Interviewer: The target is a copper-binding protein from Gemmataceae.

Its sequence: MPKWIRWNQQAQWPGTLALILLLTAGNGCSPSSAPTSAAKLYEFRGKVLDVSIEKRTATIQHEDIPGLMPAMTMTFQAGEAVDLEGFQVGDVVHGQLAVRGRDYVIVHLQRLDGDTRKP

The starting nanobody, numbered sequentially: QVQLVESGGGLVQAGGSLRLSCAASGRTFDDMDIGWFRQAPGKEREIVGAIFPPGGGTYYADSVRGRVTISRDYAQNTVYLQMNSLKPEDTAVYYCAAAEDIEFLRIRAPDKYAYWGQGTQVTVSS

Structure prediction before any mutation:
Amino acid sequence: MPKWIRWNQQAQWPGTLALILLLTAGNGCSPSSAPTSAAKLYEFRGKVLDVSIEKRTATIQHEDIPGLMPAMTMTFQAGEAVDLEGFQVGDVVHGQLAVRGRDYVIVHLQRLDGDTRKP
Amino acid sequence: QVQLVESGGGLVQAGGSLRLSCAASGRTFDDMDIGWFRQAPGKEREIVGAIFPPGGGTYYADSVRGRVTISRDYAQNTVYLQMNSLKPEDTAVYYCAAAEDIEFLRIRAPDKYAYWGQGTQVTVSS
């Protein structure tokens, strides 16, 4: 039986390629564009209620996050760049949340205090 | 489809505690967003709080924050509303409601919840 495999990529672009190749030589290449349903980033501010190093989670009682959710308490996964060991219960924090669908990941977290000028 | 049944309502003295239960049947609701609402006489139905499946997120209305806790028992297919330090203003019919994928900005909107229980009366006497 015929197994017609279309691996002979004979895709040719005869006429238009000549003109565009010259103009797009400096355009760089965009190879296979990833299907990036890019995560949307939201800034948040809140108070740490729990940290789990084993689960890589932080439970945050956060203020209103405009465009995303009202003030509430959520347990978020922490991205690899977040040093969870640097935070403890009671810390007031500012951070960034990456949201894709129903996935919520902290990608940046910084402790705030009344005097944040100390390096 | 899921059916929700509330229980645990009744008469309680001010300052007391009460635990309401919302049991689901028909299918699991462990991946559903669960809200507790209440309606006092002459008032609109208002959210008390909500619990979400992944991550264990919770929301509480300002009027009850610090006095209520919502928890979920996945094995019993049941959500609880623990109410402490009850006040006469907490007198209402309490409803359990479920949605499959509610937007967080719409947590407080009753019309975004697809499934509702029959309600249970809570009366707090002075």

Designer: All structures and binding changes here are a model's predictions for each variant, not measurements.

Interviewer: The first design has two nanobody substitutions, Y to M at position 59 and L to D at position 105. What happens?

Designer: It is predicted to bind far worse, with no reliable pose. Originally, Y59 in CDR2 rests against target P70 and M72, and L105 in CDR3 against target G67, L68 and M69. A charge may suit that greasy loop poorly, but either substitution could be responsible.

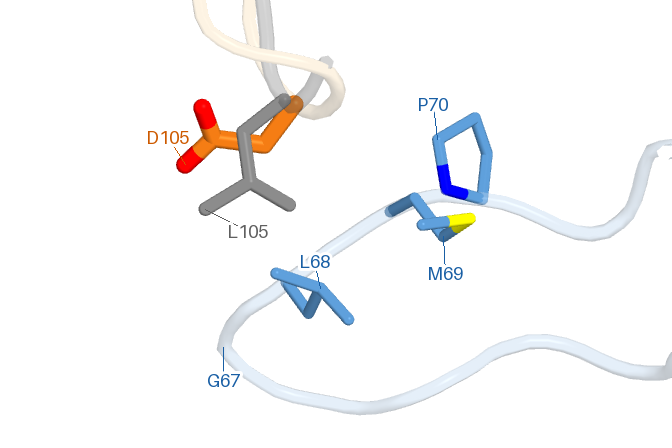
L to D at position 105, overlaid on the earlier pose near target G67 to P70, with the old side chain gray, the new orange and the target blue. Dashes in these pictures mark polar contacts in a single prediction; the description keeps to bonds found in a majority of the models.

Interviewer: What about Y to F at position 59 with I to R at position 107?

Designer: The pair is predicted to diminish binding sharply, and its placement is uncertain. Both original residues touch target P70. F keeps the ring, whereas R brings charge to a nonpolar contact in CDR3, making it the likelier culprit.

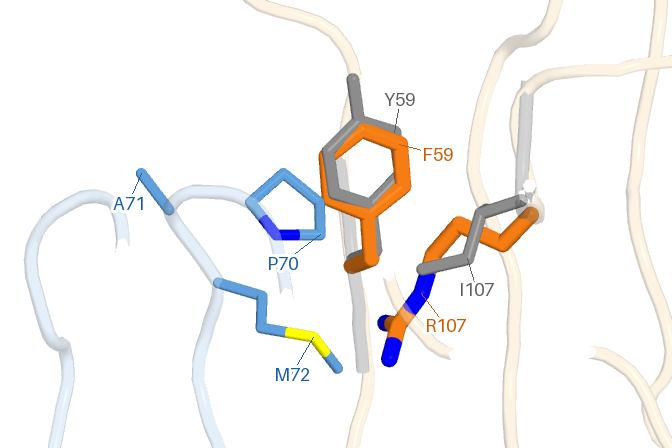
Y to F at position 59 and I to R at position 107, overlaid on the earlier pose near target P70 and M72.

Interviewer: And D to G at position 101?

Designer: That is predicted to be harmless, though no improvement. This CDR3 position loses its salt bridge to target R102 and makes no lasting contact, so the charge pair seems dispensable.

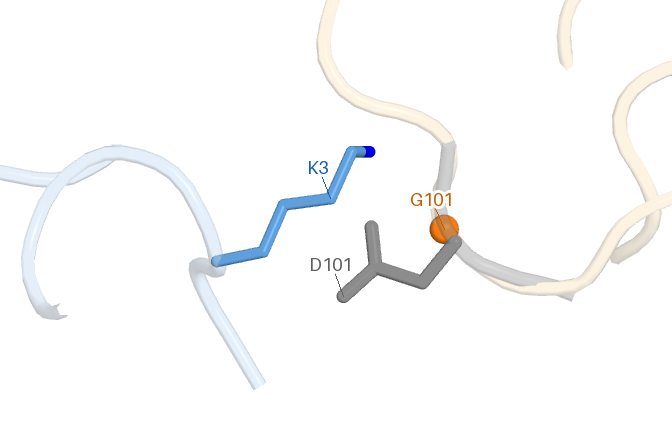
D to G at position 101 near target K3, with the old binder overlaid on the new pose.

Interviewer: Next, F to W at position 52 with L to D at position 105?

Designer: It underperforms badly in silico, without a dependable pose. W enlarges a CDR2 ring that lay against target M72. D105 recurs from the first design, which casts suspicion on it without isolating it.

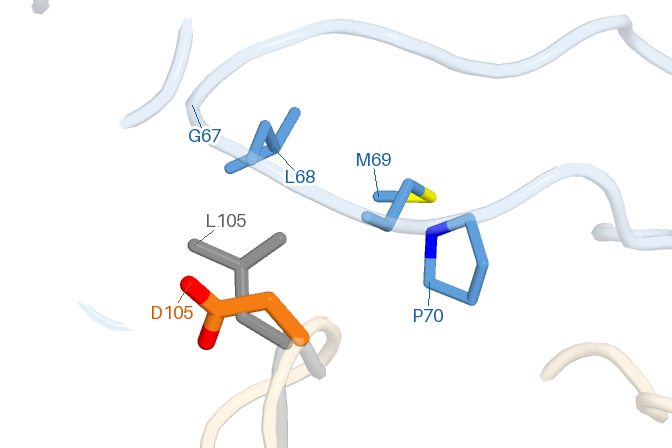
L to D at position 105, overlaid on the earlier pose near target G67 to P70.

Interviewer: How about T to N at position 58 with I to L at position 107?

Designer: Predicted binding is about unchanged, although the pose shifts. N58 in CDR2 keeps the backbone hydrogen bond to target T73, and L107, still hydrophobic, keeps the contact with target P70.

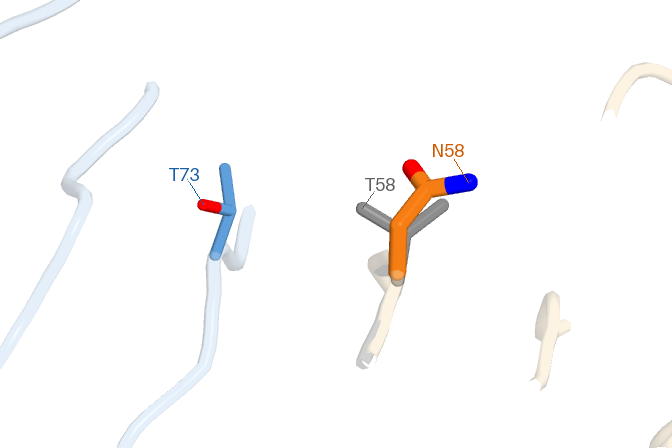
T to N at position 58, beside target T73.

Interviewer: What does F to V at position 104 do?

Designer: It is predicted to be harmful. The CDR3 ring touches target M69, M72, M74 and Y104, and the smaller V no longer reaches M74. Binder L105 also lets go of target G67, and binder I107 of target P70. The starting design remains the running best.

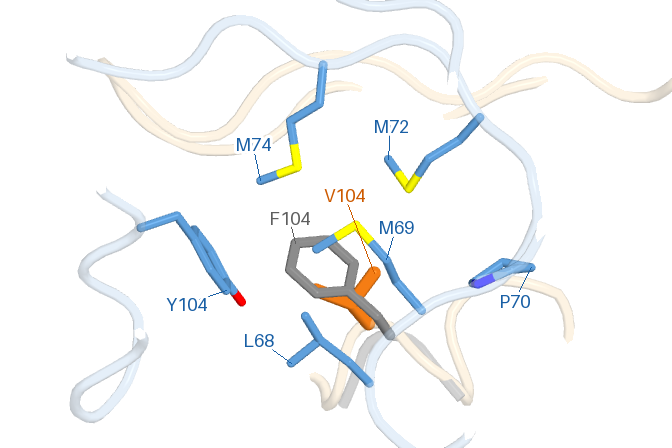
F to V at position 104, among target M69, M72, M74 and Y104.

Interviewer: And P to R at position 54 with D to S at position 101?

Designer: They perform about like the running best in silico. Position 54 in CDR2 has no stable contact as P or R, and S101 gives up the salt bridge to target R102, again at no apparent cost.

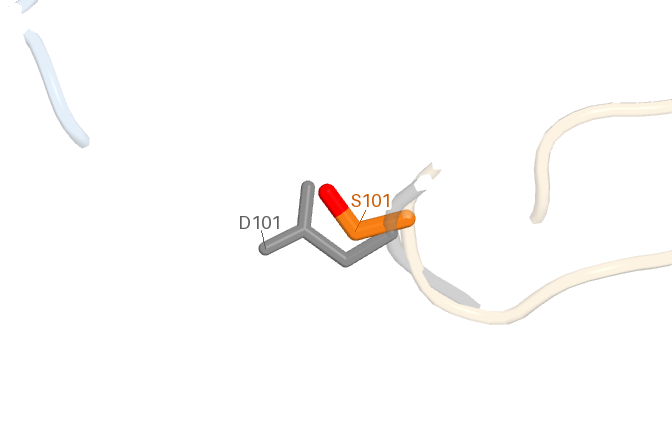
D to S at position 101, with the old binder overlaid on the new pose and no target residue close enough to draw.

Interviewer: Now F to Y at position 52 with D to G at position 101?

Designer: The combination is predicted to be neutral. Y52 still lies against target M72, so its hydroxyl seems tolerated. The salt bridge goes, as does binder I107's contact with target P70.

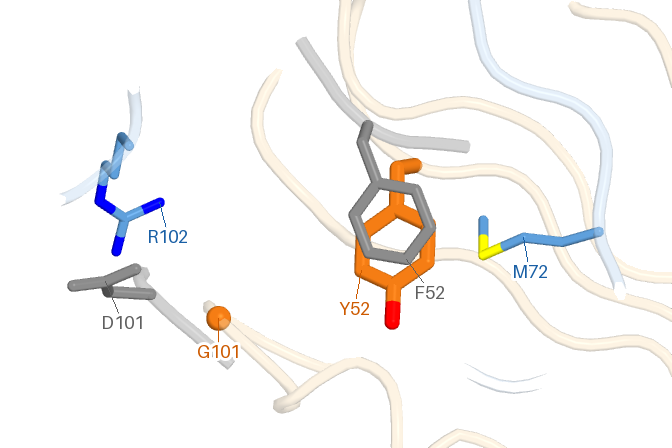
F to Y at position 52 and D to G at position 101, with target M72 and R102.

Interviewer: What about F to P at position 104?

Designer: It is predicted to bind better and becomes the running best. Yet P touches only target M69, while binder L105 loses that methionine and binder I107 loses target P70. The contacts don't explain the gain. Proline restricts the backbone, so it may hold CDR3 in a useful shape where V cannot.

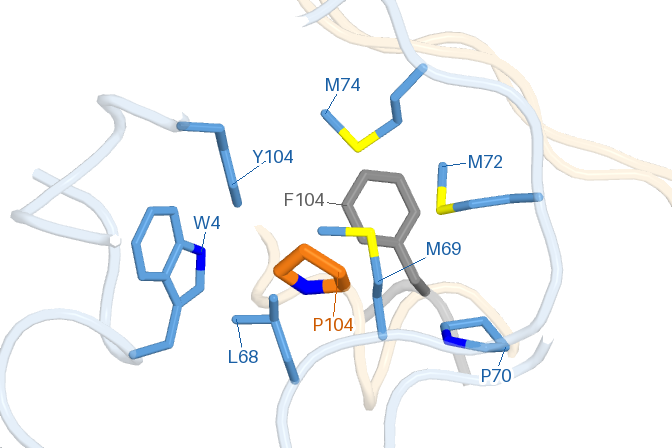
F to P at position 104, among target M69, M72, M74 and Y104.

Interviewer: On that background, T to I at position 58?

Designer: Predicted binding hardly moves, so T stays. Like T and N, I forms the backbone hydrogen bond with target T73. That bond needs no particular side chain, which probably explains the tolerance.

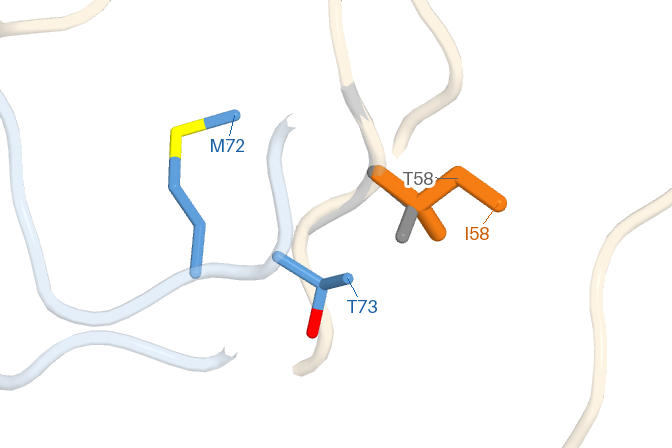
T to I at position 58, beside target M72 and T73.

Interviewer: And P to V at position 53 with P to I at position 54?

Designer: Together they are predicted to boost binding, and both join the running best. Neither proline held a stable contact, nor does V53, but I54 settles against target R102 and Y104. Binder G55 also gains a backbone hydrogen bond to target T75. Unlike R earlier, I may suit the tyrosine ring and arginine's hydrocarbon stem, and removing prolines may let CDR2 align with the target's strand. Credit belongs to the pair.

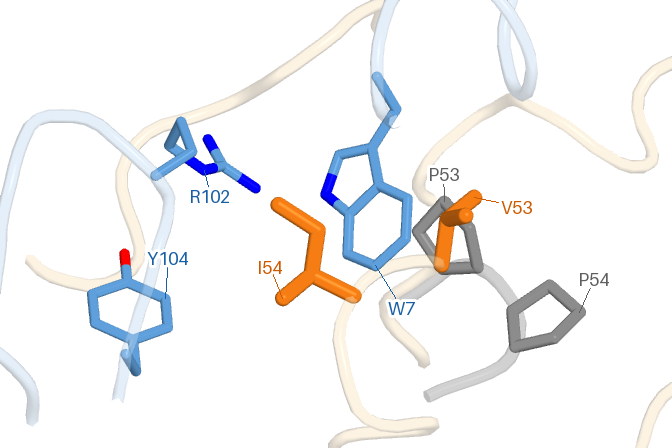
P to V at position 53 and P to I at position 54 near target R102 and Y104, with the old binder overlaid on the new pose.

Interviewer: Next, D to E at position 31 with Y to L at position 59?

Designer: This design is predicted to bind worse and is dropped. E31 in CDR1 reaches target K3, where D had no stable contact. L59 still touches target P70 and M72, but a backbone hydrogen bond between binder D101 and target R102 disappears. L may fit less well than a flat ring, though the substitutions' effects can't be separated.

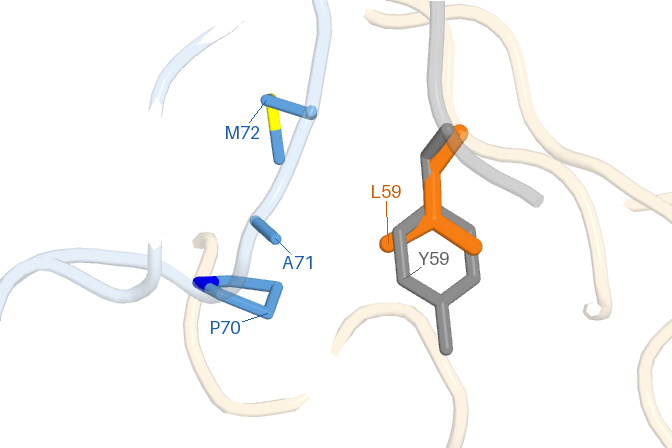
Y to L at position 59, beside target P70, A71 and M72.

Interviewer: What about F to L at position 52?

Designer: It outperforms the running best in silico and replaces it. L touches target M72 just as F did, and may nestle better against that flexible side chain, though the contacts don't show why. The backbone bond between binder D101 and target R102 vanishes here too, so its loss alone probably doesn't explain the previous result.

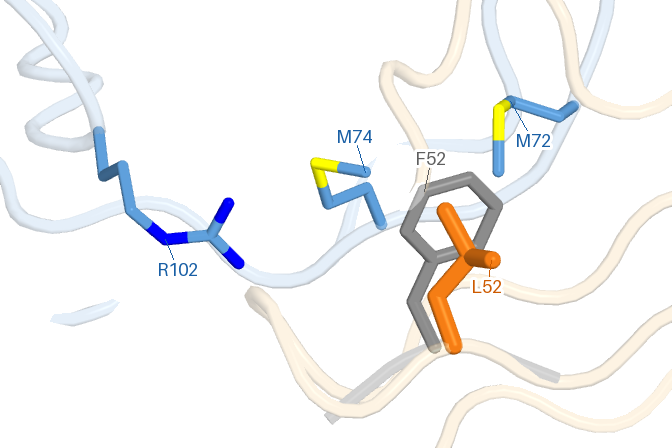
F to L at position 52, with target M72, M74 and R102.

Interviewer: And G to L at position 57 with Y to E at position 59?

Designer: They are predicted to be very harmful, leaving no trustworthy pose. G57 in CDR2 only grazes target M72, T73 and M74, so a side chain may crowd that strand. E59 puts charge where a ring met target P70 and M72. Either could be responsible.

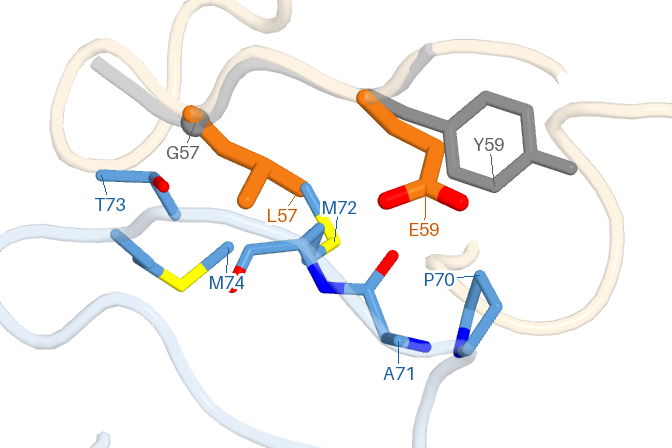
G to L at position 57 and Y to E at position 59, overlaid on the earlier pose near target P70 to M74.

Interviewer: How does Y to F at position 59 fare alone?

Designer: It is predicted to bind about equally, so Y stays. F keeps the contacts with target P70 and M72, and binder D101 regains its backbone bond to target R102. The hydroxyl seems unnecessary, which points toward R107 in the second design, although the background differs.

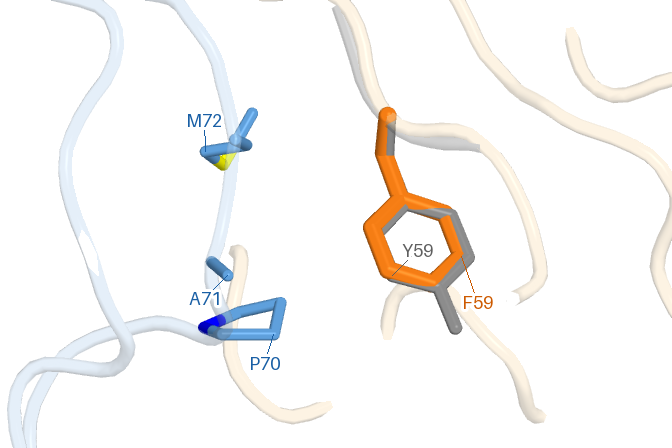
Y to F at position 59 near target P70 and M72, with the old binder overlaid on the new pose.

Interviewer: Which design is best overall?

Designer: The one combining F to L at position 52, P to V at position 53, P to I at position 54 and F to P at position 104. It is predicted to bind far better than the start, with a confidently modelled interface.

Its sequence: QVQLVESGGGLVQAGGSLRLSCAASGRTFDDMDIGWFRQAPGKEREIVGAILVIGGGTYYADSVRGRVTISRDYAQNTVYLQMNSLKPEDTAVYYCAAAEDIEPLRIRAPDKYAYWGQGTQVTVSS

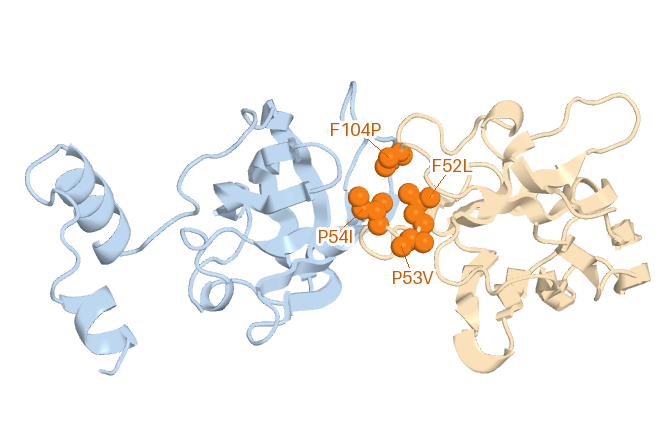
The whole final complex, with the target pale blue, the binder pale orange and the changed side chains as orange spheres.

Interviewer: What does this target want from a binder?

Designer: The predictions favor nonpolar packing alongside backbone pairing. In CDR2, that means L52 against target M72, an aromatic ring at 59 against target P70 and M72, and I54, accompanied by V53, against target R102 and Y104. Binder G55 and position 58 bond through their backbones to target T75 and T73, and 58 accepts varied side chains.

In CDR3, they favor P104 against target M69, and retain L105, which touches target G67 and L68 and forms a backbone bond with L68. Binder D101's salt bridge to target R102 remains but appears optional.

They disfavor V at binder position 104. Charge at 59, 105 or 107, a nonaromatic residue at 59, W at 52 and bulk at 57 also look best avoided, though each appears only alongside another substitution.